A nanobody against a bacterial HAD-IIIA family hydrolase

The target is a bacterial HAD-IIIA family hydrolase with this sequence: MTLEDRAKLVKVFVMDVDGTLTDGAMYYTAAGEYMKRFSTRDGMGVTLLRRAGIIPAIITSEQSEIARSRAEKLGIQHVILGSHDKTASLMGLCDQLSVPIASIAYIGDDINDRNVMQLCGCTACPSDAVTSVREIAHYICKAPGGNGAVREFAELILTAQQQPVTVPERW

The starting nanobody, numbered sequentially rather than by an antibody scheme, is: EVQLVESGGGLVQPGRSLTLSCAASGSISNSDFLGWYRQAPGKQRELVAAILRSSIYYADSVKGRFTISRDNAKNSIYLQMNSLRPEDTALYYCARVLSSRPNEFYWGQGTQVTVSS

In silico complex, binder last:
Amino acid sequence: MTLEDRAKLVKVFVMDVDGTLTDGAMYYTAAGEYMKRFSTRDGMGVTLLRRAGIIPAIITSEQSEIARSRAEKLGIQHVILGSHDKTASLMGLCDQLSVPIASIAYIGDDINDRNVMQLCGCTACPSDAVTSVREIAHYICKAPGGNGAVREFAELILTAQQQPVTVPERW
Amino acid sequence: EVQLVESGGGLVQPGRSLTLSCAASGSISNSDFLGWYRQAPGKQRELVAAILRSSIYYADSVKGRFTISRDNAKNSIYLQMNSLRPEDTALYYCARVLSSRPNEFYWGQGTQVTVSS
Repeated sequence: MTLEDRAKLVKVFVMDVDGTLTDGAMYYTAAGEYMKRFSTRDGMGVTLLRRAGIIPAIITSEQSEIARSRAEKLGIQHVILGSHDKTASLMGLCDQLSVPIASIAYIGDDINDRNVMQLCGCTACPSDAVTSVREIAHYICKAPGGNGAVREFAELILTAQQQPVTVPERW
Repeated sequence: EVQLVESGGGLVQPGRSLTLSCAASGSISNSDFLGWYRQAPGKQRELVAAILRSSIYYADSVKGRFTISRDNAKNSIYLQMNSLRPEDTALYYCARVLSSRPNEFYWGQGTQVTVSS
């Protein structure tokens, strides 16, 4: 199957957080992680997916209220925090949504994404993803994590489905 | 309340086969995540095979050699292991995630598989 053929089947867009929606930097105090940095361009990518009827979702190994807060801001209703195994989480999400795994787009950046990505119908990674993930992704984004990778993959899918990819009014 | 009991492990020579079984204490459902994990000494536990409805996962290291299946009528999950290799030596665990409690993993005690000449 071509990348375009895979992208046409996408109904659900699943994202990792650290290293994918963020650049992977962890900002800590003695009390734990304090903040994460997100890109507004990636945020608009999620909004465009939702408008096109593609369901965004997050699966992260971190039990993070910061990730939950970002998800709420972007209207992401399917958020799995503290995932013990991303493959198990993804298979459960497919069951919950009654979609085949071939209709899942997945973007991830590190070794704990590798196994789940091999199941998904359309996969990408940021330009700065680890080598083992880049080797198996269907598409390697030109943009790095936390700096447009999610937006880039979202636009690839929307273009394949002949959906609008418009410049945000707030430019 | 959810219990899983593995059986079928043992000492086998390379190239031989084993079938692992996992008995669940309650009814299993097609909507449950059912998986086999393994842990070799000094290594992290890894997912070997999983099934949920018609979706099946195998780790690259076991594709074509191992087969997961389930029998809901017997509340059992199976792992058929063919062409065993020394690197398959590990403690094998059955795992279940109920569709009603998606963040809770239930584990068995494990069954040892040792592949040695």

All structures and effects on binding described here are computed, so they are best read as plausible estimates and not as measurements.

The first trial makes the swap S31N in the binder's CDR1, where the serine has no lasting contact with the target. The swap is predicted to be very harmful. The variant cannot be placed reliably on the target, and the contacts do not explain why.

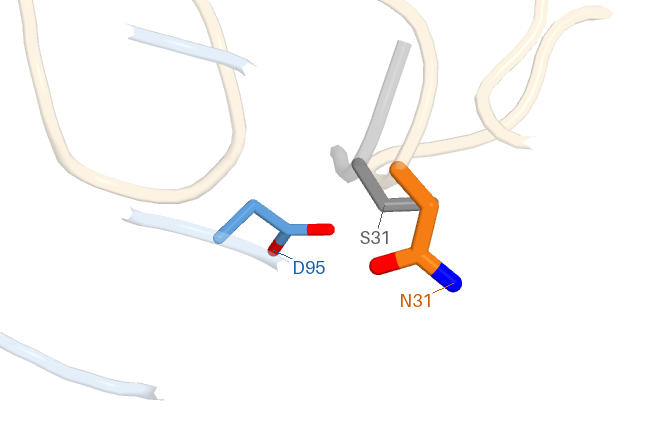
S31N is shown with target D95, with the old side chain in gray, the new one in orange and the target in blue. In every panel, a dashed line is a polar contact in that particular model; some don't hold up in repeat predictions, and the text doesn't count them.

The second trial returns to the starting design with F33D/S55P. Binder F33, in CDR1, rests against target A88 and M91, while S55, in CDR2, only grazes M91. The pair is expected to reduce affinity greatly, and no dependable binding geometry emerges. Aspartate puts a charge against a nonpolar patch, and proline restricts the loop's backbone, so either could be responsible.

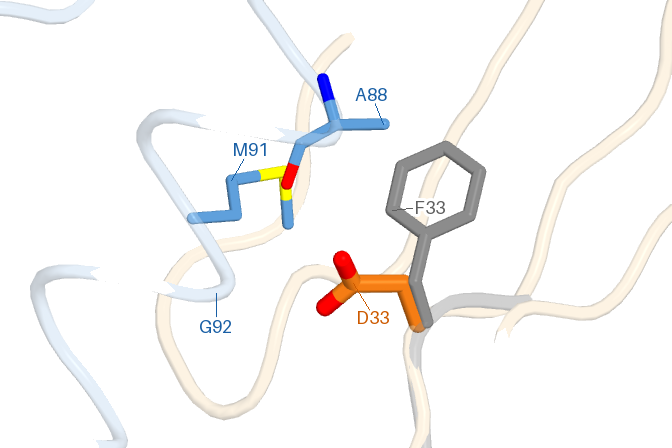
F33D is laid onto the parent's pose beside target A88, M91 and G92.

The third trial, F105Y, adds a hydroxyl to a CDR3 ring that lies against target H84, D85 and A88. A large loss of affinity is predicted. The position of the binder becomes uncertain, so it is only a guess that the ring's site accommodates a polar tip poorly.

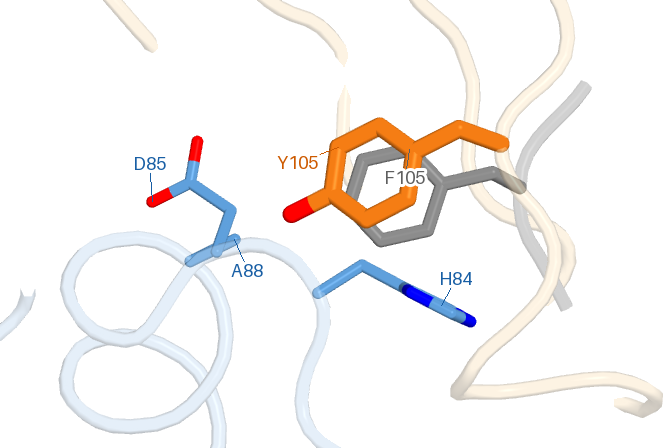
F105Y is shown with target H84, D85 and A88.

The fourth trial is L52Y/R53Y, in CDR2. Binder L52 touches target M91 and D95, and R53 lies against D95 and forms a salt bridge with it. Together the swaps are predicted to be very harmful, leaving no well-defined complex. Loss of the charge pair and crowding by two rings are both plausible causes.

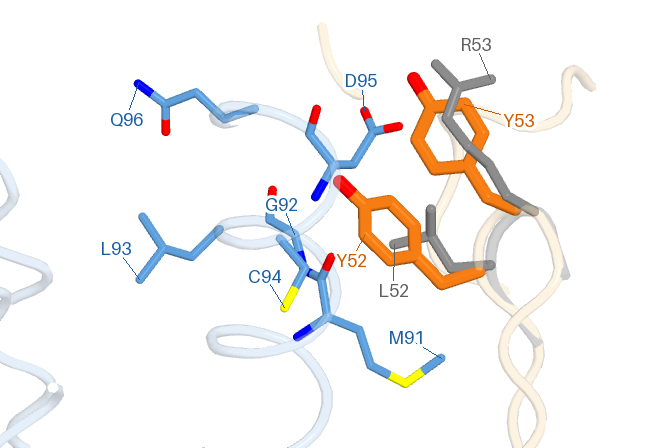
L52Y/R53Y is laid onto the parent's pose along target M91 to Q96.

In the fifth trial, R53S/Y57T replaces the arginine paired with target D95 and the CDR2 tyrosine that leans on target L119. This is expected to reduce affinity sharply. The variant has no reliable placement. The missing salt bridge may matter, but its effect cannot be separated from that of the swap at 57.

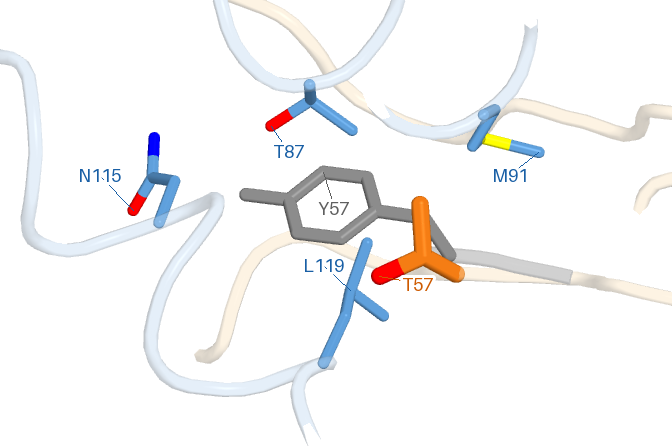
Y57T is laid onto the parent's pose near target T87, M91, N115 and L119.

The sixth trial, L52W, changes only the leucine that meets target M91 and D95. It is predicted to be very harmful, and again the binding geometry is unresolved. The likely reason is that an indole is too bulky for the space between CDR2 and the target helix.

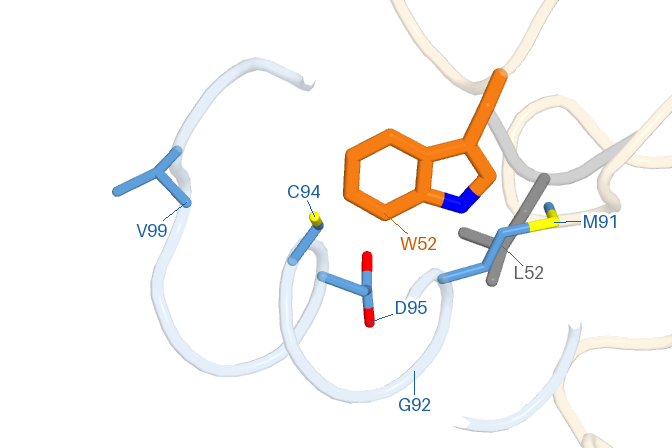
L52W is shown with target M91, G92, C94, D95 and V99.

The seventh trial, Y57E, puts glutamate in place of the tyrosine that contacts target L119. The swap is expected to enhance affinity greatly, and this variant becomes the parent. E57 keeps the contact with L119 and also reaches target M91. In the framework, binder L47 now lies against target N115 and makes a backbone hydrogen bond to it. No salt bridge appears for the glutamate, so the benefit may come from shape more than charge: a slimmer, flexible side chain could let the neighboring framework settle closer to the target.

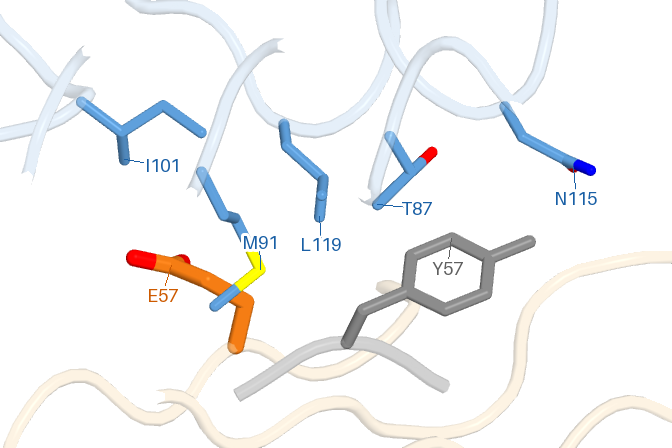
Y57E is shown with target T87, M91, I101, N115 and L119.

The eighth trial adds A50I/R53N to this parent. Binder A50 sits against target M91, and R53 supplies the salt bridge to target D95. The prediction is a steep fall in affinity, with no trustworthy picture of the complex. Isoleucine may overfill a space suited to a methyl group, and neutral asparagine cannot replace the charge pair.

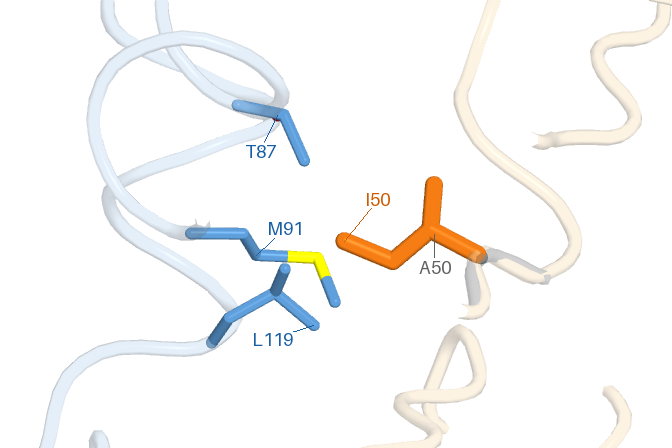
A50I is laid onto the parent's pose beside target T87, M91 and L119.

The ninth trial is S55T/F105R. In the parent, S55 just brushes target M91, and F105 rests on target D85 and A88. The combination is predicted to be harmful, although several contacts are gained. T55 presses against M91, binder V97 meets A88, and R105 forms a salt bridge with D85 and a hydrogen bond to the backbone of target H84. However, position 105 no longer covers A88, and binder L47 loses target T87. The new polar bonds may not repay the lost packing and the cost of stripping water from charged groups, though neither swap is tested alone.

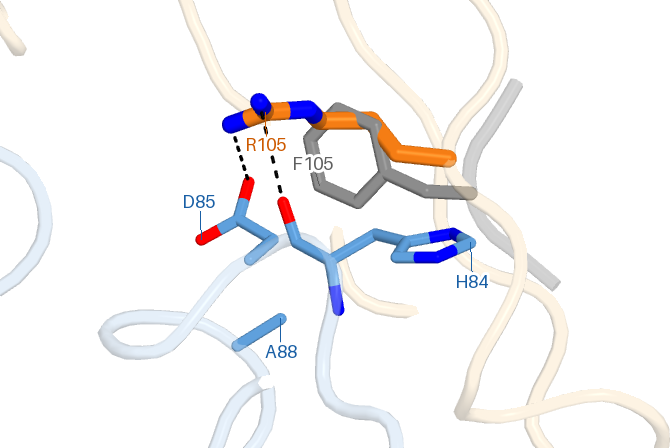
F105R is shown with target H84, D85 and A88.

The tenth trial, S55L/V97A, changes two residues with only glancing contacts, S55 with target M91 and V97, in CDR3, with target A88. The pair is expected to enhance affinity and joins Y57E in the new parent. L55 lies against target M91, C94 and D95, while A97 remains marginal at A88. Elsewhere, binder N103 gains a contact with target G82. The leucine's wider coverage of the helix is the most visible explanation, but the smaller residue at 97 could also help CDR3 settle.

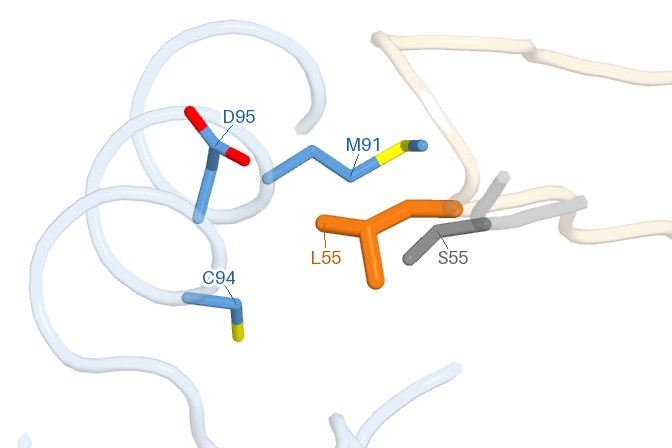
S55L is shown with target M91, C94 and D95.

The eleventh trial is F33M/N103H. Binder F33 now spans target T87, A88 and M91. N103 follows a stretch of the target, with a hydrogen bond to the L81 backbone, a contact with G82 and a backbone hydrogen bond to H84. The swaps are predicted to be very harmful. M33 retains only A88. H103 keeps the backbone bond and leans on H84 but loses L81 and G82, and binder L47 parts from T87. Both swaps may contribute, since methionine lacks the ring's broad face and histidine presents its polar atoms differently from asparagine.

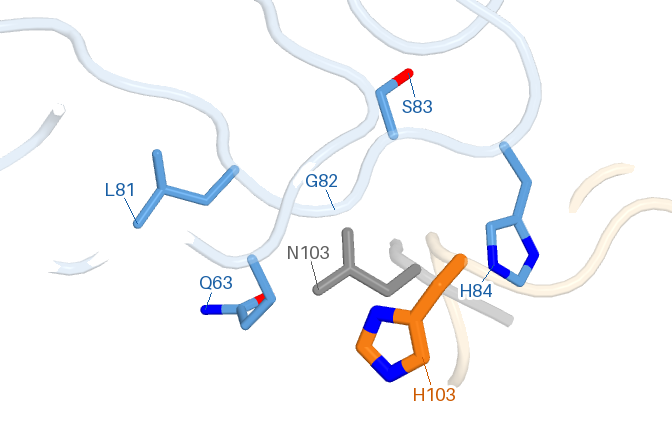
N103H is shown with target Q63 and L81 to H84.

The twelfth trial, L52I, exchanges the leucine touching target M91 and D95 for its isomer. This is expected to reduce affinity. I52 keeps both partners, but nearby binder L55 loses target C94 and D95. Branching closer to the backbone probably shifts the loop, so the cost of a conservative swap can appear at a neighbor.

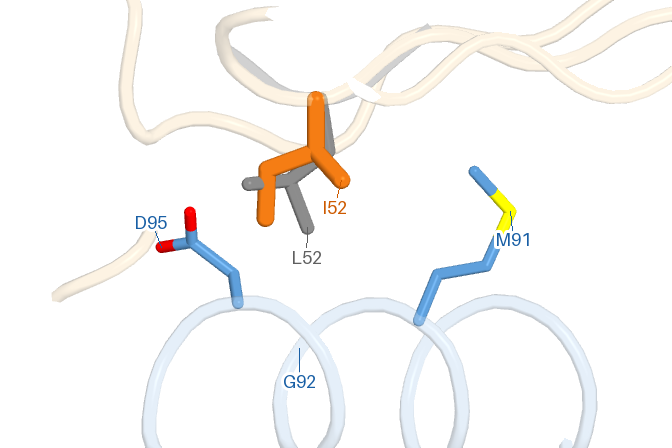
L52I is shown with target M91, G92 and D95.

In the thirteenth trial, F105H places an imidazole where the phenyl ring meets target H84, D85 and A88. The swap is predicted to be harmful. H105 touches D85 and hydrogen bonds to it, but gives up H84 and A88. As with arginine, a polar bond to D85 seems a poor trade for the phenyl ring's packing.

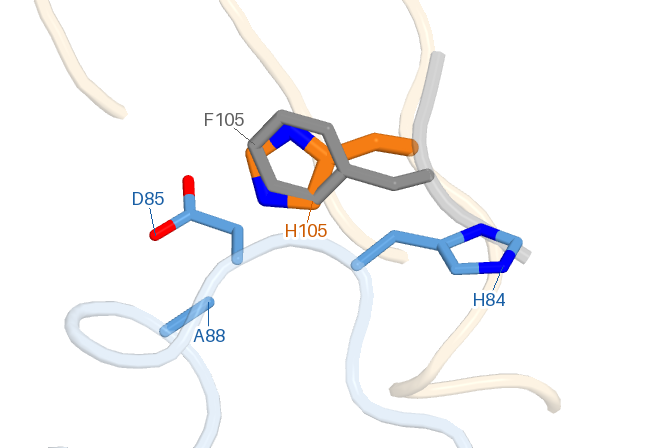
F105H is shown with target H84, D85 and A88.

The fourteenth trial, R53G/L55S, changes the arginine paired with target D95 and the leucine covering target M91, C94 and D95. Affinity is expected to drop greatly. G53 makes no lasting contact, and S55 only skims M91. The likely cause is that CDR2 loses much of its hold around D95, though the shares of charge and packing are unknown.

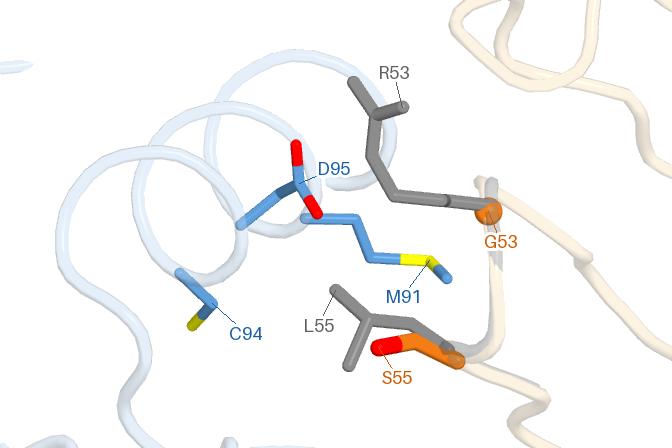
R53G/L55S is shown with target M91, C94 and D95.

The fifteenth trial tests F105Y on the current parent, where the phenylalanine contacts target H84, D85 and A88. It is expected to reduce affinity, though less severely than in the starting design. This time the contacts can be read: Y105 stays against H84 and D85 and gains a hydrogen bond to D85, but loses A88. Arginine and histidine lose the same contact, which suggests that bonding to D85 draws the side chain away from a more favorable nonpolar seat.

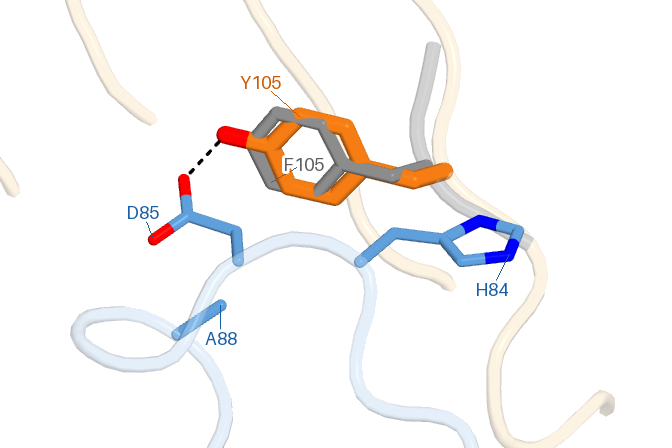
F105Y is shown with target H84, D85 and A88.

The sixteenth trial makes L52Y alone, at the leucine beside target M91 and D95. The swap is predicted to be very harmful, and the binder cannot be placed with confidence even with R53 retained. Together with the tryptophan result, this suggests that the site has no room for a large aromatic ring.

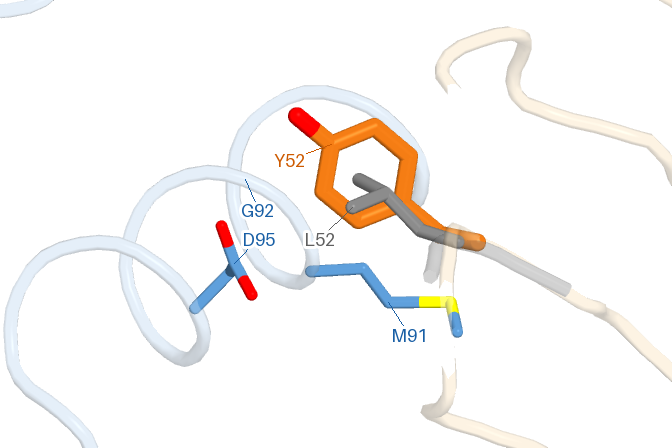
L52Y is shown with target M91, G92 and D95.

The best design carries S55L/Y57E/V97A. Its interface is modelled with confidence, and it is predicted to bind much better than the starting nanobody. Its sequence is: EVQLVESGGGLVQPGRSLTLSCAASGSISNSDFLGWYRQAPGKQRELVAAILRSLIEYADSVKGRFTISRDNAKNSIYLQMNSLRPEDTALYYCARALSSRPNEFYWGQGTQVTVSS

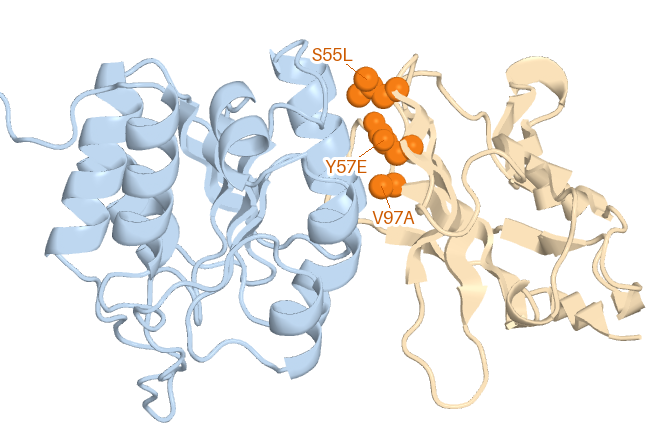
The whole final complex is shown with the target in pale blue, the binder in pale orange and the side chains that differ from the start as orange spheres.

The predictions favor a binder that covers the target helix from T87 to D95 with closely fitted, mostly nonpolar side chains. Target M91 is the center, surrounded by binder F33, A50, L52, L55 and E57. The preferred set is a phenyl ring at 33, a small residue at 50, leucines at 52 and 55, and arginine at 53 to pair with target D95, although the evidence for 33, 50, 53 and 55 comes only from paired swaps. At binder position 57, glutamate is favored over tyrosine and in the final model reaches target M91, I101 and L119.

Around this center, the binder's framework contributes a hydrogen bond from Y37 to target D85 and backbone hydrogen bonds from R45 and L47 to target N115. In CDR3, the favored design keeps asparagine at 103 along target L81, G82 and H84, and phenylalanine at 105 across target H84, D85 and A88. The predictions argue against large rings or beta branching at binder position 52, against removing the charge at 53, and against polar replacements at 105 that gain a bond to target D85 at the expense of packing. They also favor leaving binder S31 in place over asparagine, even though it has no steady contact with the target.